# An antibody Fv against a bacterial DUF2203 family protein

Target, a DUF2203 family protein or a domain of one: MPRDALRWTIETAHAMLPEIRTRTAAAVSAAVRTLSERAGAEDSEHAAIDARLRAEIGRWTREMEALGVEVKGLWLVDFDNGSGYFCWKWPEEHLGWYHGYEDGFSGRVPIQ

Starting Fv: VH: EVQLVESGGGLVQPKGSLKLSCAASGFTLSDSTMNWVRQAPGKGLEWVARISSKSDGYVTYYADSVKDRFTISRDDSQSMLYLQMNNLKTEDTAMYYCVRDEDNYWGQGTSVTVSS VL: DIQMTQSPASLSASVGETVTITCRASGNLLLDLAWFQQKQGKSPQLLVYNVVLLADGVPSRFSGSGSGTQYSLKINSLQPEDFGSYYCQHHDETSRTFGGGTKLEIK

In silico complex, binder last:
Amino acid sequence: MPRDALRWTIETAHAMLPEIRTRTAAAVSAAVRTLSERAGAEDSEHAAIDARLRAEIGRWTREMEALGVEVKGLWLVDFDNGSGYFCWKWPEEHLGWYHGYEDGFSGRVPIQ
Amino acid sequence: EVQLVESGGGLVQPKGSLKLSCAASGFTLSDSTMNWVRQAPGKGLEWVARISSKSDGYVTYYADSVKDRFTISRDDSQSMLYLQMNNLKTEDTAMYYCVRDEDNYWGQGTSVTVSS
Amino acid sequence: DIQMTQSPASLSASVGETVTITCRASGNLLLDLAWFQQKQGKSPQLLVYNVVLLADGVPSRFSGSGSGTQYSLKINSLQPEDFGSYYCQHHDETSRTFGGGTKLEIK
């Protein structure tokens, strides 16, 4: 249970957020470019382009998990603090939301 | 073989109650996020409710049209998903489908008719 | 809340034709758009997810496309088994929103 040892404080989550934002921005930009390329591509090219899109999403997911955050959706991550989650979704500029383990995204409240 | 089998539909009067069941087999229900989706006769699809997996904390979500009247629940030990429907209205008349979220696997549905 | 406007509501076509069905979203969707097929008397089945990715077992004559607020499903070389209803769907963290559907009928 390697991820059970990672517990975030508000301070460590704030410190990690710039890295998460940078990697997520890059992944979003790559996905948008891949979709734009697909729009102009011949049908014979679609399978290769679609494989790239799948790989870009998968790489972002693995990068987030390697940083110790839980991926809860595209482009949404949670930082487990032992009693709930600090919650961030692209393109939010800062870490501003919290929810309990049973509250989910729609139940999140401001951290301040 | 994955199967989702809905049951408990039927004819009910307005303001009545009904509890739908979905029997899951061929997978571990506790690993899955589950939904109810409905389709009124001759109409399109409408999402009704969702309940997240055990690891995600069993968080529930509802469409505005059913909020405070319907309750989604699960019994993972019996591999069962439920939809408790209270204060039923004629616009709740529909085929109700149980749906596994992760791969969009749909059951065959159970029919609910709300009519006096 | 994102709303999905699907067109046309119905469409008649012959086997072998190419058809296109469209969805307009009330706001930008990044990758959270899917297409479903519902054959007469059956439950819906996933065709396309993340705008362009075909679900397992879906023939390559189906193709999704789009970005921003405009999305399309194209069916090349229509086969008899393709007749039925088609729905787009937006997925977010809490809910799902379906388009109004397109009934594809044999001409």

The site spans a helical face of the target (including V32, L35, R38, D50, L53 and I57), strands bearing K72 and K89, and the loop from Y101 to S106. HC and LC mark the binder's heavy and light chains, each numbered sequentially. Every structure here, and every gain, loss or tie, is computed rather than measured. Each trial mutates the baseline, the best design up to that point.

## The light chain at the helical face

Q: How does LC V52→L stack up against the starting baseline?

A: It is predicted to fall behind. In CDR-L2, V52 rests against target L35 and R38. Leucine is also hydrophobic but longer, and this variant has no reliable pose to show where the extra length goes.

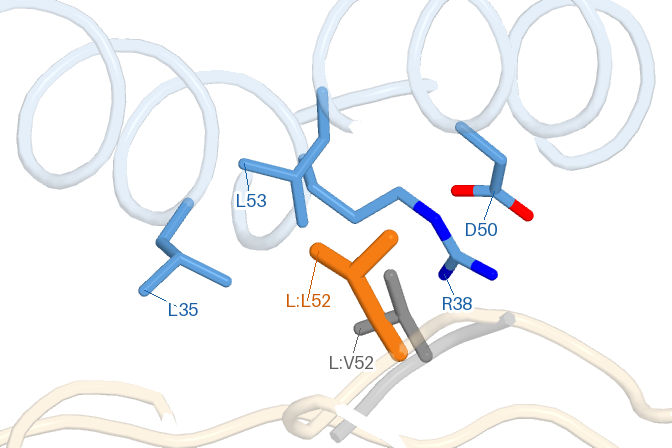
LC V52→L near target L35, R38, D50 and L53, with the old side chain gray, the new one orange and the target's residues blue. Each close-up shows one of several predicted models, with close polar atoms joined by dashes; the text follows the consensus of the predictions, so the two can differ.

Q: Does LC L30→I lose or gain affinity?

A: It gains predicted affinity and becomes the baseline. In CDR-L1, L30 only brushes target L35 and W75. Isoleucine keeps those light contacts and also grazes V28 and V32, so its branching may fit this hydrophobic patch better.

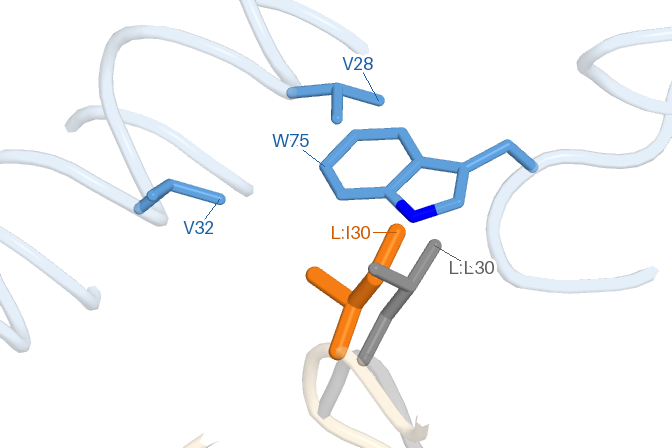
LC L30→I beside target V28, V32 and W75.

## CDR-H2 beside target K72

Q: Is the HC D56→E variant a better binder?

A: No, it is predicted to be much poorer. D56 forms a salt bridge with target K72 in the starting design, but only skims K72 and Y101 in this baseline. Glutamate keeps the charge and adds length, yet the variant cannot be placed with confidence, leaving the cause unclear.

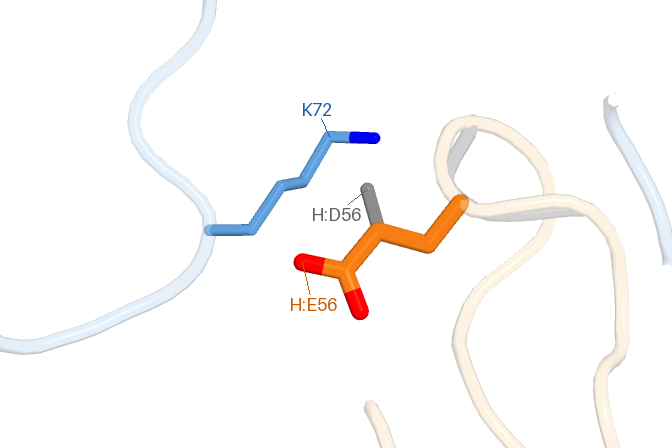
HC D56→E near target K72, with the variant laid onto the earlier design's pose.

## In and around CDR-L1 and CDR-L2

Q: How does LC D32→E/LC V52→L compare with the baseline?

A: It is far ahead in predicted binding, and both mutations carry forward. D32 grazes target L74, whereas E32 has no lasting contact. L52 keeps valine's packing on target L35 and R38 and trades D50 for target L53, a more natural hydrophobic partner. The backbone hydrogen bond from LC G64 to target R38 disappears. Since V52→L did worse alone, its value may depend on I30 or E32, and neither new mutation can take sole credit.

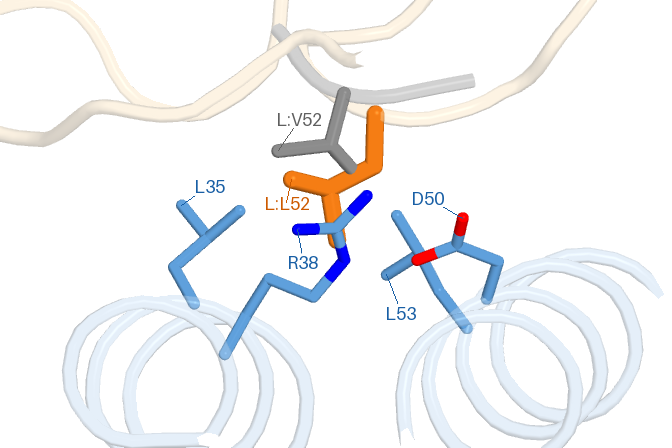
LC V52→L among target L35, R38, D50 and L53.

Q: Does LC Y49→V gain or lose affinity?

A: Neither, by prediction, so the baseline stays. Framework residue Y49 barely reaches target R54, and the smaller valine has no steady contact, while LC L31 picks up packing on target A31. The aromatic ring seems to contribute little.

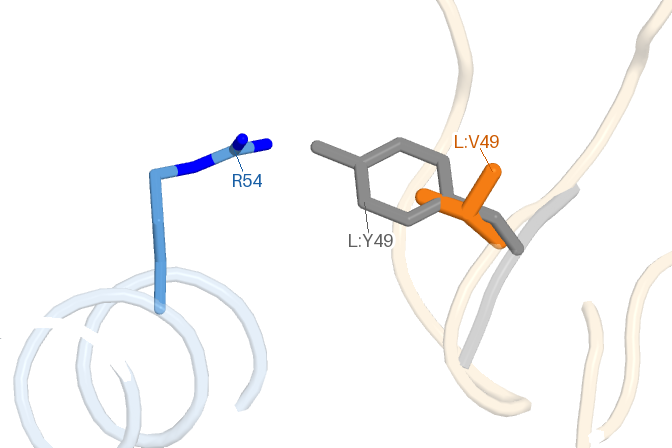
LC Y49→V near target R54.

Q: Does LC L53→W make a better binder?

A: No, predicted binding is far poorer. LC L53 lies against target D50, L53 and R54. With tryptophan no dependable pose emerges, possibly because this stretch of helix leaves too little room for its large rings.

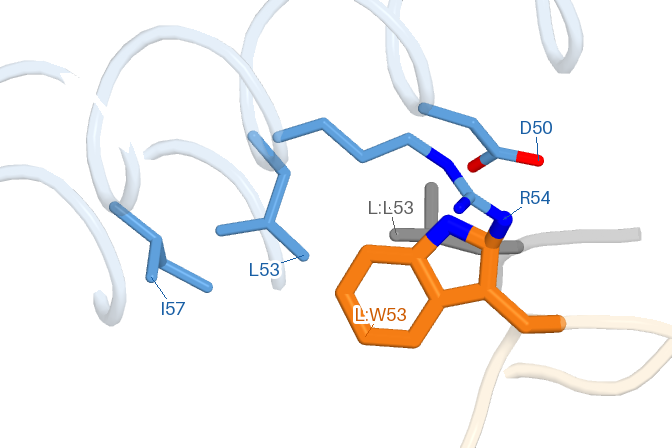
LC L53→W beside target D50, L53, R54 and I57.

Q: Where does LC Y49→K/LC L52→Q stand?

A: Far behind the baseline in predicted binding. K49 puts a positive charge close to target R54, which tyrosine only brushed. Q52 retains leucine's packing partners and adds a backbone hydrogen bond to target R38 and a hydrogen bond to D50, but LC N50 loses its packing on target I57. Charge repulsion, or a polar group among hydrophobic neighbours, may outweigh the new bonds; the trial cannot separate the two.

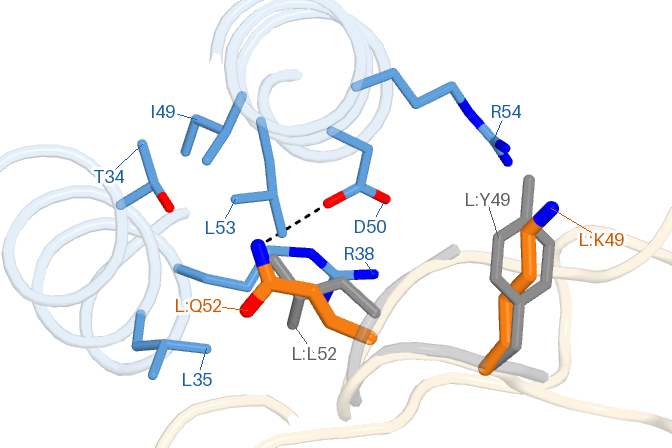
LC Y49→K/LC L52→Q near target L35, R38, D50, L53 and R54.

Q: Is affinity gained or lost with LC V51→Y?

A: The predicted loss is large. V51 sits against target L35, a small hydrophobic pairing. The tyrosine variant has no trustworthy pose, and crowding by the ring is a plausible reason.

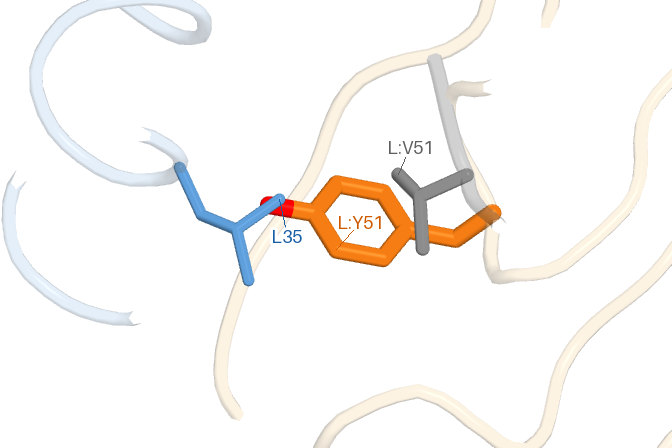
LC V51→Y beside target L35.

Q: Is LC I30→Y an improvement?

A: No, it is predicted to bind less well. Tyrosine leaves target V28, V32 and L35 to pack on W75, W90 and P91, with a backbone hydrogen bond to W75. Elsewhere, HC Y61 gains packing on target S106 and LC E32 on target L74. LC L31 gains target A31 but loses I57 and W75, and unsettling this neighbour may cost more than the additions repay.

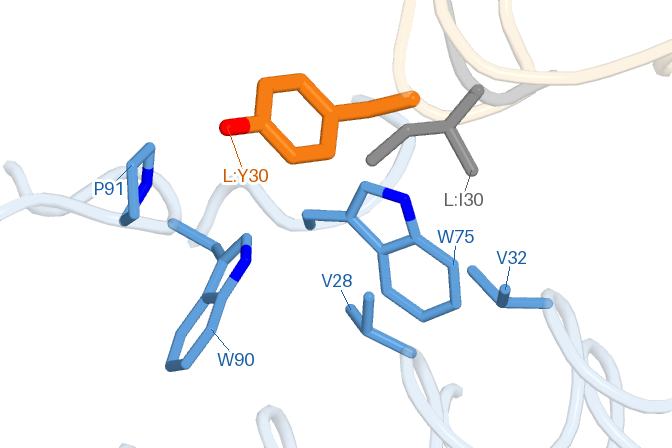
LC I30→Y among target V28, V32, W75, W90 and P91.

## CDR-H2 near the target's N-terminus

Q: How does HC S52→L/HC S55→K stack up?

A: It comes out ahead in the prediction, and both mutations join the baseline. Neither serine nor leucine at HC 52 contacts the target steadily, and HC 55 merely swaps a glancing contact with target Y85 for one with R3. These contacts do not explain the gain, nor show which mutation supplies it.

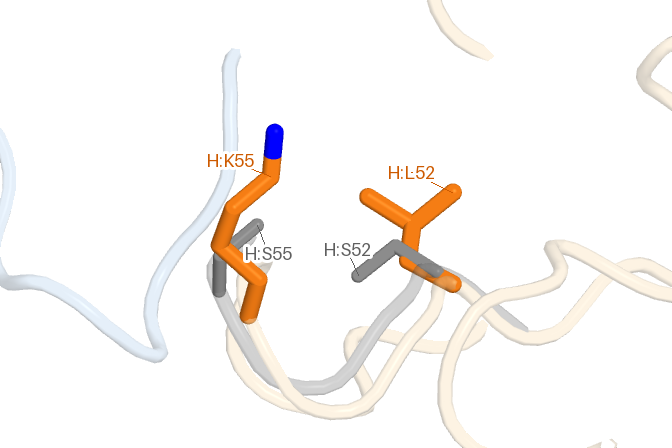
HC S52→L/HC S55→K, with no target residue close enough to be drawn.

Q: Does HC K55→R lose or gain affinity?

A: Predicted affinity is about the same, so lysine stays. Where K55 grazes target R3, arginine makes a backbone hydrogen bond to R3 and a salt bridge with E70. At the edge of the site, such bonds may barely repay the loss of interactions with water.

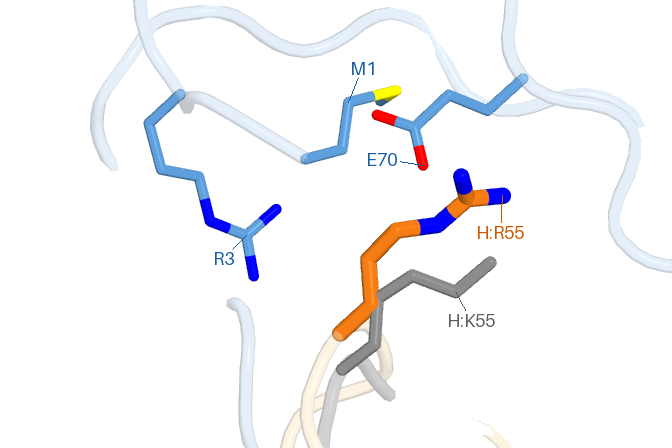
HC K55→R near target M1, R3 and E70.

## The light chain from helices to strands

Q: Is LC N50→V/LC E93→K a better binder?

A: No, it is expected to be far poorer. N50 packs on target I57, while E93, in CDR-L3, packs on target K89 and F105 and forms a salt bridge with K89. The variant's pose is uncertain. Lysine facing lysine would turn attraction into repulsion, though N50→V may also contribute.

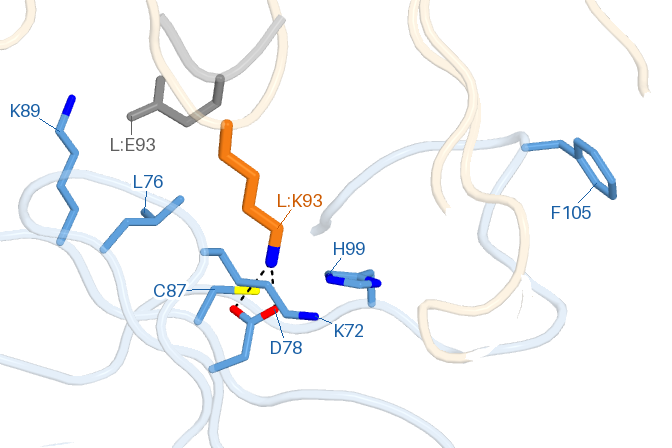
LC E93→K near target K72, K89 and F105.

Q: How does LC L31→R/LC E93→R fare against the baseline?

A: It trails far behind in predicted binding, and the pose changes. L31 nestles among target L35, L53, I57 and W75; R31 instead packs on K72, L76 and F105 and forms a salt bridge with D78. R93 leaves target K89 and F105 for E102 and a hydrogen bond to the Y101 backbone. Both arginines lie near the like-charged target K72. Losing a hydrophobic anchor and the K89 salt bridge together probably undermines the original pose.

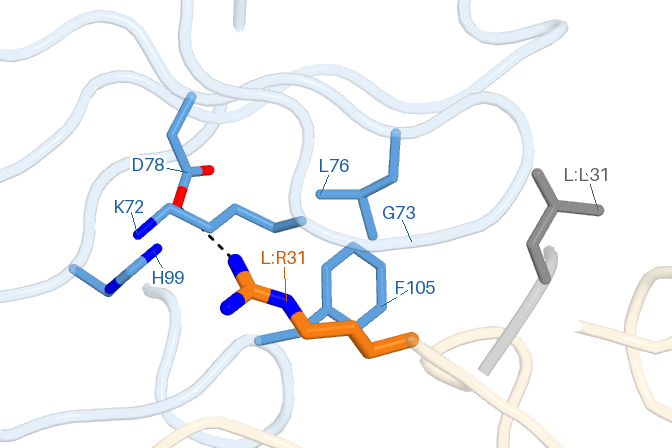
LC L31→R near target K72, L76, D78 and F105, with the old binder laid onto the new pose.

## The target's Y101–S106 loop

Q: Is affinity lost or gained with HC V59→F/LC I30→V?

A: Much predicted affinity is lost. In CDR-H2, V59 packs on target E102, D103 and G104, and phenylalanine adds Y101. LC V30 packs on target V28 but gives up isoleucine's light contacts with V32, L35 and W75. LC L31 gains target A31, while LC N76 loses its hydrogen bond to target D43. The binder may have shifted, and either mutation could be responsible.

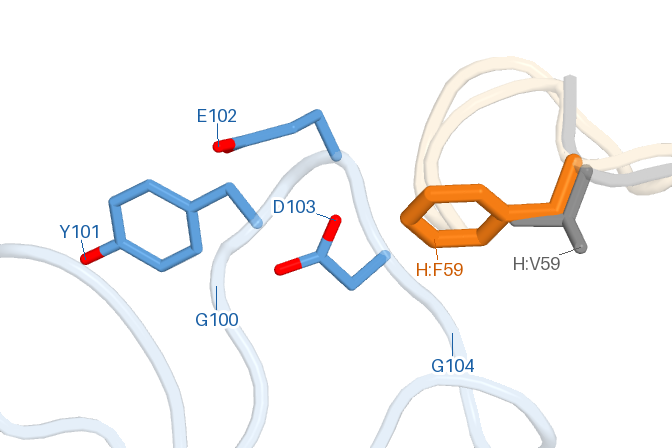
HC V59→F against target Y101, E102, D103 and G104.

Q: Does HC V59→R give a better binder?

A: No, a far poorer one is predicted. Arginine packs on target D103 and G104 and hydrogen bonds to the D103 backbone, but loses E102 and forms no salt bridge with either acid. HC Y61 loses its hydrogen bond to the target F105 backbone, and LC K74 and N76 lose their bonds to target D43. The long side chain seems to disturb how the whole Fv sits.

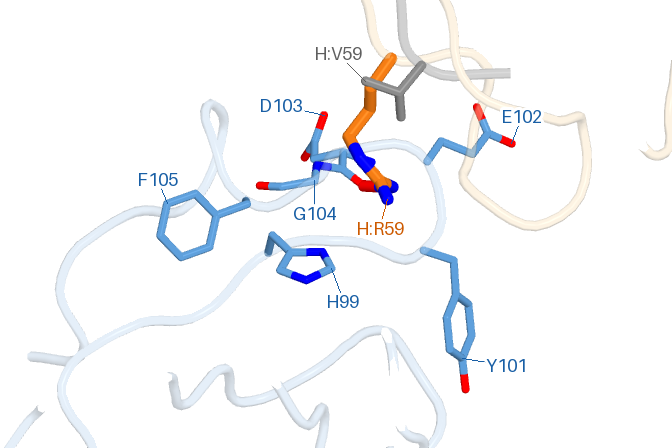
HC V59→R beside target E102, D103, G104 and F105.

## The resulting design

The best design carries LC L30→I/LC D32→E/LC V52→L/HC S52→L/HC S55→K. It has a confidently modelled interface and is predicted to bind far better than the start.

Its sequence: VH: EVQLVESGGGLVQPKGSLKLSCAASGFTLSDSTMNWVRQAPGKGLEWVARILSKKDGYVTYYADSVKDRFTISRDDSQSMLYLQMNNLKTEDTAMYYCVRDEDNYWGQGTSVTVSS VL: DIQMTQSPASLSASVGETVTITCRASGNLILELAWFQQKQGKSPQLLVYNVLLLADGVPSRFSGSGSGTQYSLKINSLQPEDFGSYYCQHHDETSRTFGGGTKLEIK

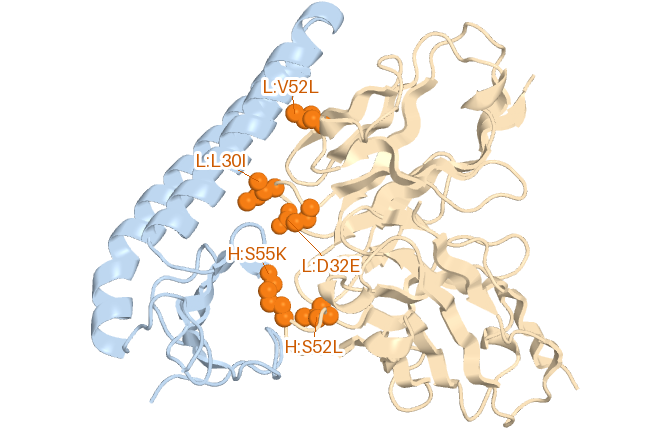
The whole final complex, with the target pale blue, the binder pale orange and the side chains that differ from the start as orange spheres.

## What the target wants

The predictions favor medium and small aliphatic side chains over the hydrophobic face around target L35, L53 and I57. LC L31, V51, L52 and L53 carry this packing, with N50 alongside and I30 at the rim. Leucine at LC 52 is favored only in the company of I30 and E32.

Around that core, they favor keeping the acid at LC 93 opposite target K89 and a compact valine at HC 59 against target E102–G104. Framework bonds complete the modelled interface: HC Y61 to target F105, LC S63 to target R38, and LC K74 and N76 to target D43. HC D56 is best left unlengthened, while LC 49 tolerates valine and HC 55 takes lysine or arginine.

They disfavor large aromatics at LC 30, 51 and 53, arginine at HC 59 and, judging from paired mutations, positive charges near target R54, K72 and K89. An added hydrogen bond or salt bridge does not ensure a predicted gain, especially when established contacts are lost.